Mutating a minibinder against ScpB

The target was SMC-Scp complex subunit ScpB from the Parcubacteria group.

Target sequence: MNLEQKIEALLFYKNEPIEIKKLSKILNTDEKEIKEALIKLNNSLENRGLCLVMTEKEAGLATAPAMSNLIEQIAKDEMSKEIGKAGLETLAIILYNGPISRREIDYIRGVNSTFILRNLSVRGLVEKEPDPKDQRIFQYKGSLSLLAHLGLKKVEELPEYEILANKISEITKEEINEETD

Starting binder: QRFFDSPRRFKAEILYAIIERAKERGFDDLYEEFLDVFVRRFPDLFGMSEEELKRRVEEELRRQ

The two are predicted to dock like this:
Amino acid sequence: MNLEQKIEALLFYKNEPIEIKKLSKILNTDEKEIKEALIKLNNSLENRGLCLVMTEKEAGLATAPAMSNLIEQIAKDEMSKEIGKAGLETLAIILYNGPISRREIDYIRGVNSTFILRNLSVRGLVEKEPDPKDQRIFQYKGSLSLLAHLGLKKVEELPEYEILANKISEITKEEINEETD
Amino acid sequence: QRFFDSPRRFKAEILYAIIERAKERGFDDLYEEFLDVFVRRFPDLFGMSEEELKRRVEEELRRQ
Repeated sequence: MNLEQKIEALLFYKNEPIEIKKLSKILNTDEKEIKEALIKLNNSLENRGLCLVMTEKEAGLATAPAMSNLIEQIAKDEMSKEIGKAGLETLAIILYNGPISRREIDYIRGVNSTFILRNLSVRGLVEKEPDPKDQRIFQYKGSLSLLAHLGLKKVEELPEYEILANKISEITKEEINEETD
Repeated sequence: QRFFDSPRRFKAEILYAIIERAKERGFDDLYEEFLDVFVRRFPDLFGMSEEELKRRVEEELRRQ
């Protein structure tokens, strides 16, 4: 295998930029020859689905610019699926009845919501705050970013907000009453 | 950016998810109320009439 083929394989294996100094060390070849081989590799990738990305210090493989629209569409589709059913149902509960506690969310969902709430919080879709009535209890509400994604200035703009929020509230109040039984 | 196709479609997806959960949990009143709103507000997203959309959702969730 020639030098540019070895470099191509290393860039593909690493799947992230590699310092030219590091390539020089790995391949026991001076940096000038590495840079020359990178130029040859770049030329050989012309009009292909991959391209070479270089700075003064690093080189890596990336998808070709001509693929940008397709890649953007795939990434958008994957983000939508990544939220999933558990995330969407949890968001619905929070939007219609927030601020709301994890215990109340768990009751409606019938499963523990700790993981999904952390996931939604990391994504910036929900916010955690202390309950003003008992600061030992945390409540969740939709973030401004979530409202923006929904095209809302406020949660009350959701479809049939009052009716559906009351319906969810009735479910959690039934739990409280059953507790006294 | 990592956004849904449209805010309207995102709202529909949120409503459908809680409809499905309410059905699984046996919360009949919650299920019926959310389903009624869903099929009335979003039939155009599915290219169906309100009645056709309702029947499709009921069939889909009955198969479980």

All structures and binding outcomes here were predicted by computation, and none was measured.

In round 1, modeling suggested that, with F3Y+D5N, the binder gained affinity. Binder position 3 made no stable contact before or after, whereas N5 gained a hydrogen bond to target D77. Replacing an acid with a neutral amide beside another acid plausibly helped, but the binder also shifted, and neither mutation was tested alone. Both were kept.

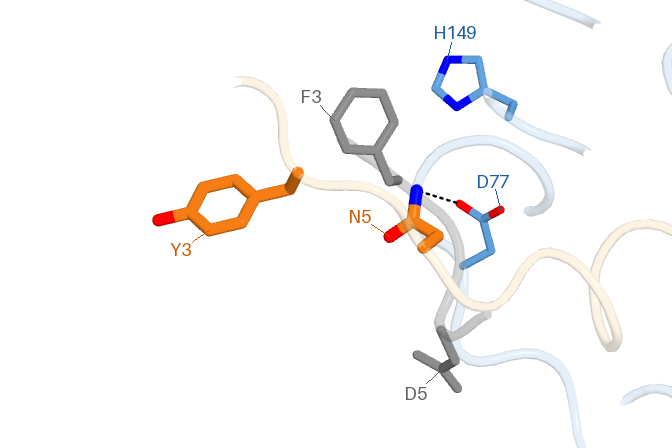
F3Y+D5N near target D77 and H149, with the old binder laid onto the new pose, old side chains gray, new ones orange and target residues blue. Throughout, dashed lines are the polar contacts of just the one model drawn; the text goes by what most predictions agree on, which may be fewer bonds.

Round 2 tried E33D, and the predicted verdict was a loss against the best design so far. The shorter acid still touched target K167 and even formed a salt bridge with it. However, the binder moved, giving up contacts with target I74, A75 and A92 for others, which may have outweighed the new charge pair.

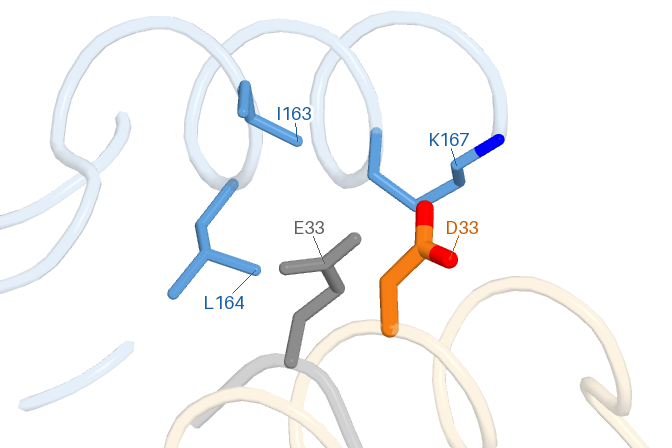
E33D beside target I163, L164 and K167.

As for F10L+Y16W+R21W in round 3, the binder was predicted to bind far worse, and it could not be placed reliably. Binder F10 had nestled among target L88, L146, H149 and L150, binder Y16 had touched target I71, and binder R21 had paired with target E89. Disturbing any of these could have been costly.

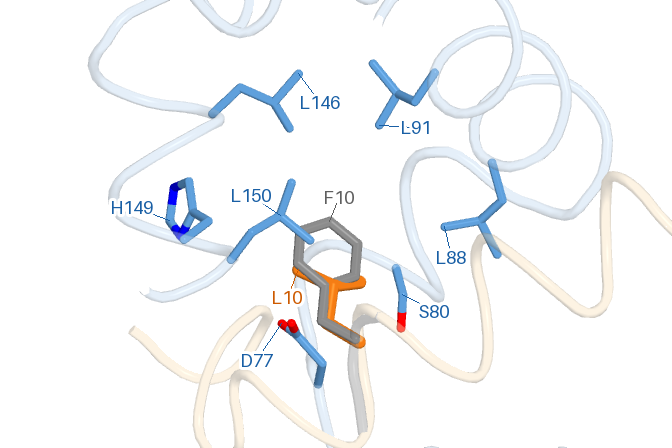
F10L laid onto the earlier pose, among target L88, L146, H149 and L150.

In round 4's simulated complex, the variant with R21W alone was predicted to bind far less favorably than the best design so far, with no dependable pose. The arginine had made both a salt bridge to target E89 and a hydrogen bond to the backbone of target R109. A bulky, neutral indole probably could not replace them. This mutation was enough to account for round 3, though that did not clear the other two.

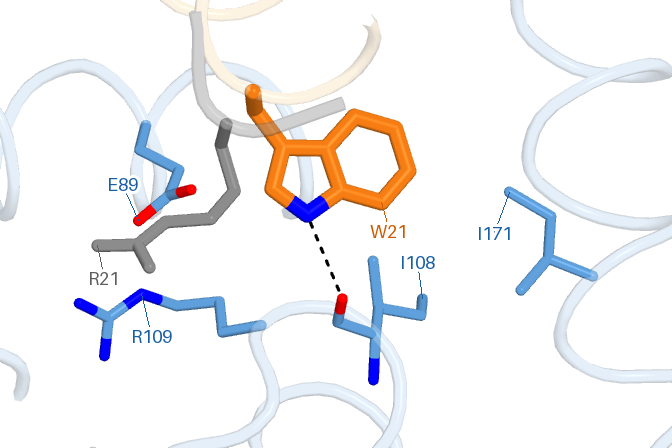
R21W beside target E89, I108 and R109.

For predicted binding, L30N+F46W in round 5 was very harmful and left the binder's placement uncertain. Binder L30 had lain against target K167, I168 and I171, and binder F46 against target L70 and I74. Asparagine may have been too polar for the first patch, or tryptophan too large for the second.

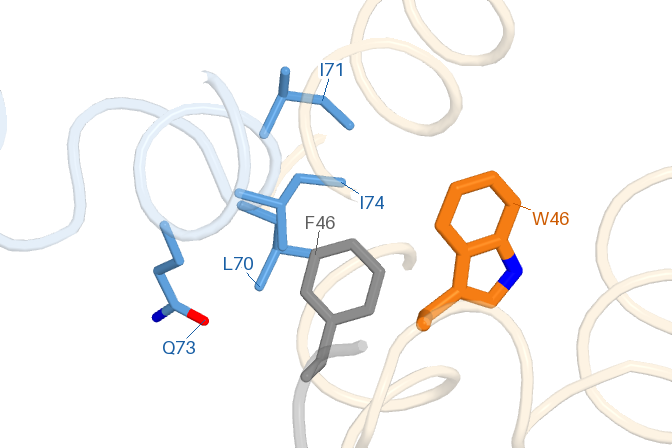
F46W laid onto the earlier pose, near target L70, I71 and I74.

In round 6, modeling suggested that E33A raised affinity. Alanine on the binder's second helix kept the contact with target K167, and binder K11 regained one with target L152. Together with E33D, this suggested that a small neutral residue suited the spot better than either acid, despite the neighboring lysine. E33A was carried forward.

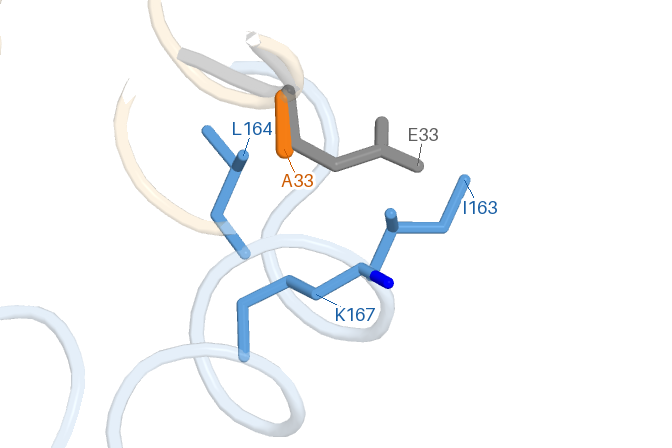
E33A beside target I163, L164 and K167.

Round 7 tested R21N, and the computed verdict was a large loss, without a trustworthy pose. Asparagine can donate hydrogen bonds, but it is short and uncharged. Since tryptophan had also fared badly, the site formed by target E89 and the R109 backbone probably depended on arginine's reach and positive charge.

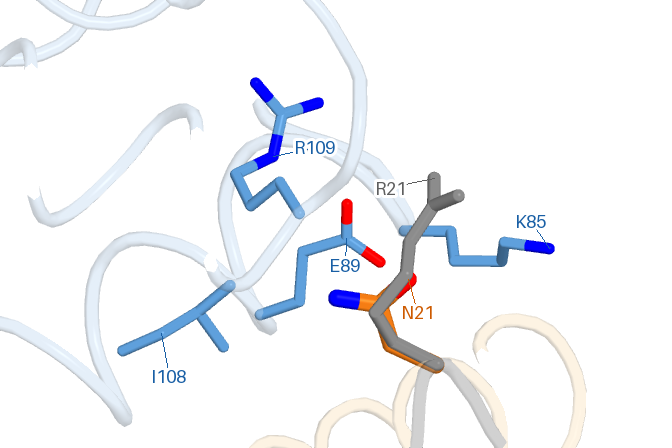
R21N laid onto the earlier pose, near target K85, E89 and R109.

With R2H+P7Q+R25W in round 8, the binder ended up with much weaker predicted binding and no clear placement. Binder R2 had only grazed the target, but binder P7 had rested on target L150 and G151, and binder R25 had hydrogen-bonded to the backbone of target Y107 and I108. Those last two mutations were the likelier culprits, though neither was isolated.

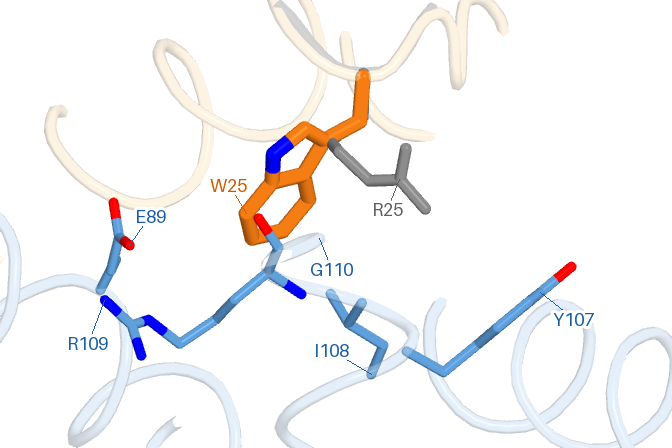
R25W laid onto the earlier pose, near target Y107, I108, R109 and G110.

In round 9's model, the D29V variant was predicted to bind far less favorably and had no reliable pose. Binder D29 had only brushed target K167, so the contacts did not explain this. Aspartate often stabilizes the start of a helix, and the damage may have been to the binder's own fold.

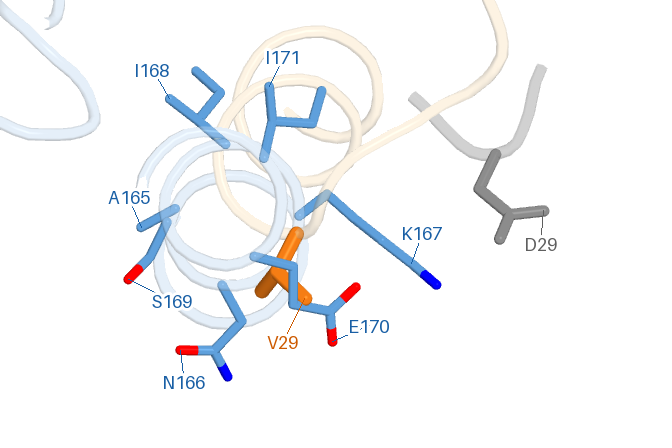
D29V laid onto the earlier pose, near target K167, E170 and I171.

In round 10, E24A+V57N was harmful to predicted binding. Binder position 24 lost its salt bridge to target K85, position 57 on the binder's third helix lost its hydrophobic contact with target L70, and the pose changed. Either loss could have mattered.

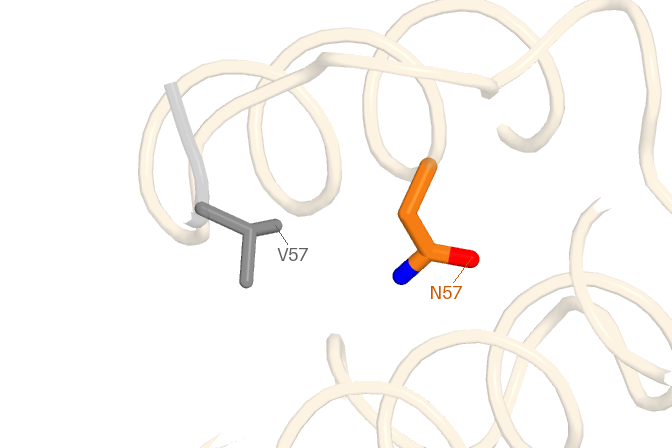
V57N with the old binder laid onto the new pose and no target residue close enough to draw.

In round 11, modeling suggested that V57G cost a great deal of affinity. The contact with target L70 vanished again, and the binder shifted. Both replacements pointed to a need for a hydrophobic side chain here, and glycine may also have loosened the helix.

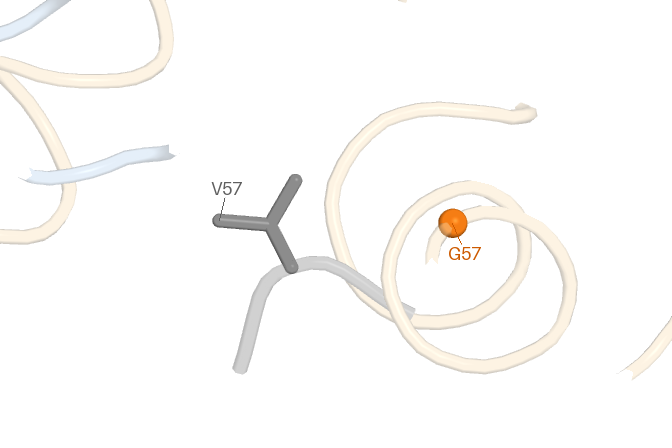
V57G with the old binder laid onto the new pose and no target residue within drawing range.

Round 12 tried F27I+F42L, and the predicted verdict was a heavy loss, with the binding mode unresolved. Binder F27 had reached from a loop onto target I108 and I171, while binder F42 had hardly touched target P159. Losing the ring at 27 was a plausible cause, but F42 might have supported the fold.

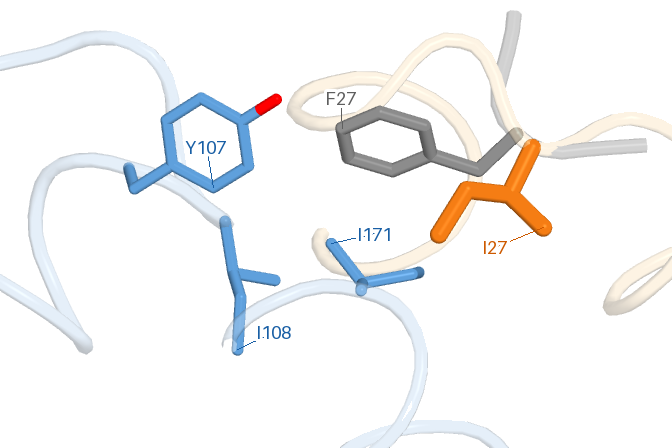
F27I laid onto the earlier pose, near target Y107, I108 and I171.

As for L15R in round 13, the binder was expected to bind far worse, and no convincing pose emerged. The leucine's faint contacts with target Y96 and P159 explained little. A long, charged side chain may have been poorly tolerated beside this largely hydrophobic part of the target.

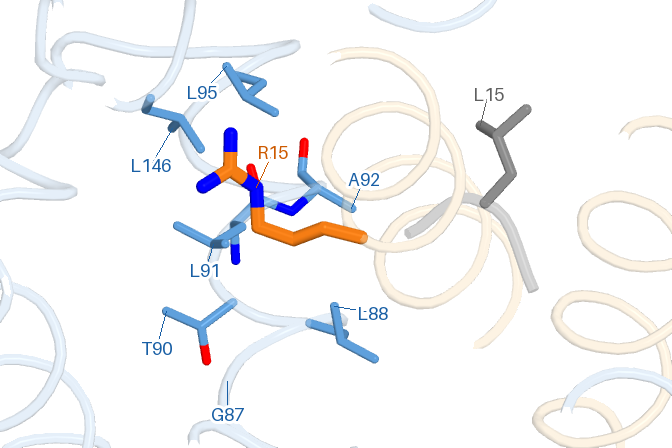
L15R laid onto the earlier pose, near target L88, L91, A92 and L95.

In round 14's simulated complex, the I18M variant was predicted to bind more favorably than the best design so far and was kept. Isoleucine had touched target A92 and I93, while methionine touched only A92, so the contacts did not explain the gain. Perhaps the flexible, unbranched chain fitted more comfortably.

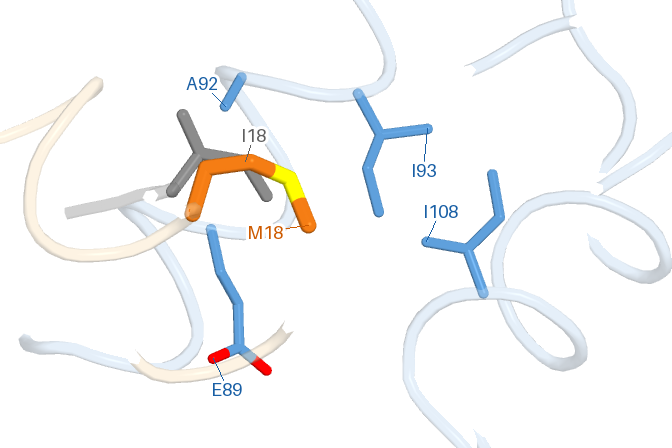
I18M beside target E89, A92, I93 and I108.

For predicted binding, E13Q+L30F in round 15 was very damaging. Binder position 13 stayed on target L88 but lost target I71, A75 and a hydrogen bond to S80. Binder F30 stayed on target I168 and traded K167 for I171, and the pose moved. Either the missing hydrogen bond or the bulkier ring might have been responsible.

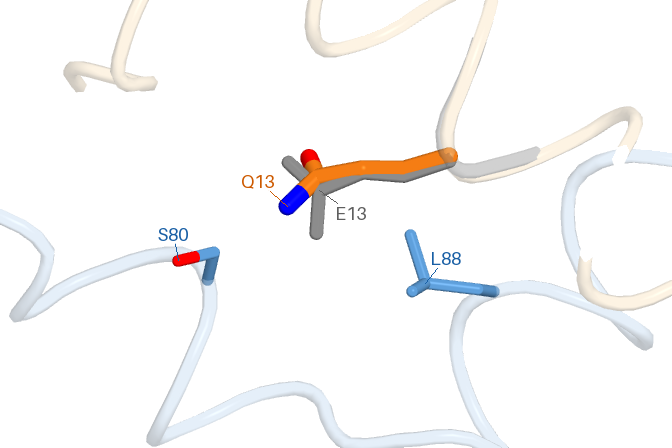
E13Q near target S80 and L88, with the old binder laid onto the new pose.

In round 16, modeling suggested that, with Q1T+E13Y+E60Q, the binder retained about the same affinity, and the mutations were not adopted. Binder position 1 remained without steady contact. In a shifted pose, binder Y13 lay against target I74 and M79 and hydrogen-bonded to target D77 instead of S80. Binder Q60 bonded to target N69 instead of the L70 backbone. The new interactions may have roughly balanced the old.

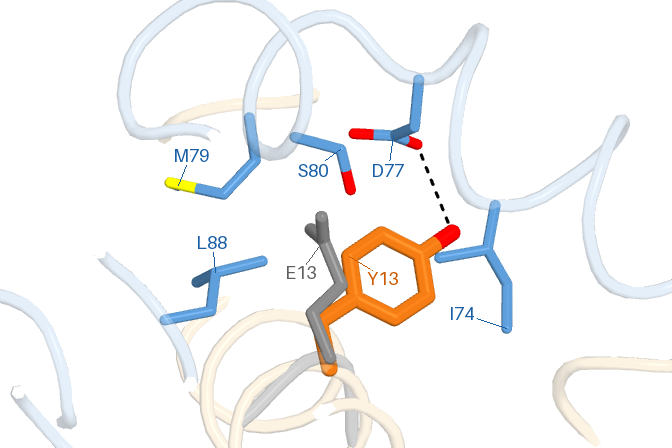
E13Y near target I74, D77, M79 and S80, with the old binder laid onto the new pose.

Round 17 tested R2I+Y16I, and the computed verdict was a loss. Binder I2 only skimmed target P17, T63 and A148, while binder I16 lost the tyrosine's contact with target I71. The binder also moved, breaking the salt bridge from its E24 to target K85. The glancing new contacts apparently did not compensate.

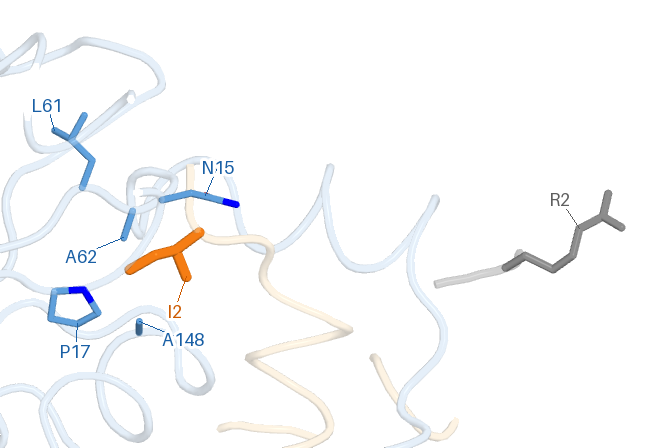
R2I near target P17 and A148, with the old binder laid onto the new pose.

With F4Y+K11L+F27Y in round 18, the binder ended up with better predicted binding, and all three were kept. Binder position 4 had no stable contact either way. Binder L11 gave up lysine's hydrogen bond to the target L150 backbone and its contact with target L152, sitting against nonpolar target L150 and P159. Binder Y27 kept its ring on target I108 and I171 and added hydrogen bonds to the backbone of target Y107 and I108, while binder R25 lost its bond to I108. The changes at 11 and 27 both made chemical sense, but neither could be credited separately.

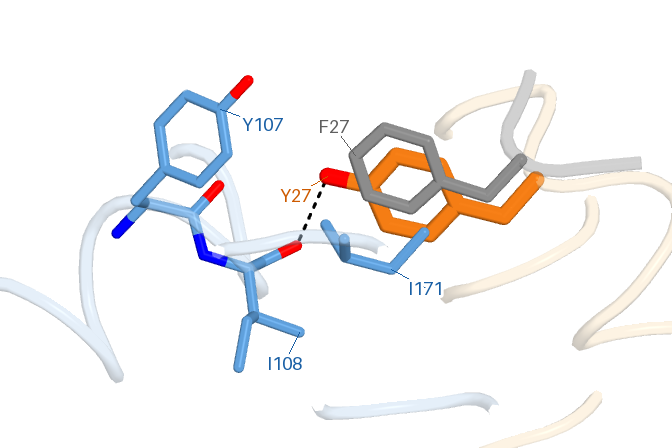
F27Y beside target Y107, I108 and I171.

The best design overall carried F3Y+F4Y+D5N+K11L+I18M+F27Y+E33A. It was predicted to bind far better than the start, with a confidently modeled interface.

Final binder: QRYYNSPRRFLAEILYAMIERAKERGYDDLYEAFLDVFVRRFPDLFGMSEEELKRRVEEELRRQ

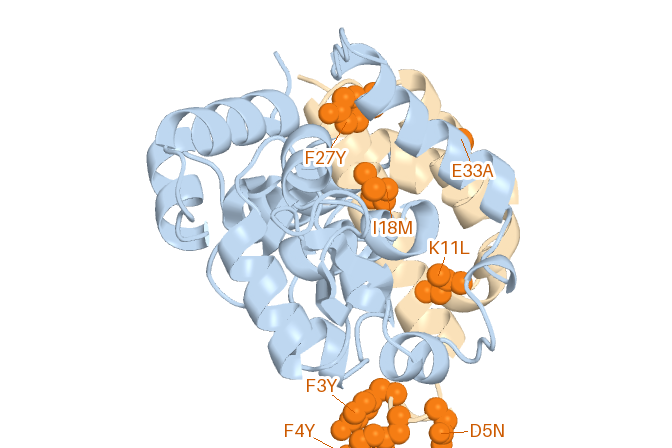
The final complex, with the target pale blue, the binder pale orange and the mutated side chains as orange spheres.

Overall, the predictions favored a hydrophobic face on the binder's first helix. Binder F10 and L11 covered the region around target L150, while binder I14, L15 and M18 met target L91, A92 and Y96. Polar anchors flanked that face. The best supported was arginine at binder position 21, facing target E89 and the R109 backbone. Binder E13 bonded to target S80, although a variant with tyrosine there held level.

Beyond that helix, the models favored an aromatic residue at binder position 27, with tyrosine able to reach the target backbone, leucine at 30, and a small neutral residue at 33 beside target K167. They also favored keeping binder Y16, F46 and V57 on the hydrophobic patch of target L70, I71 and I74. They disfavored replacing binder R21 with a neutral residue, putting arginine at 15 or valine at 29, and stripping the side chain from 57. The preferences at binder positions 10, 11, 13, 16, 27, 30 and 46 were less certain, because those were only mutated in combination.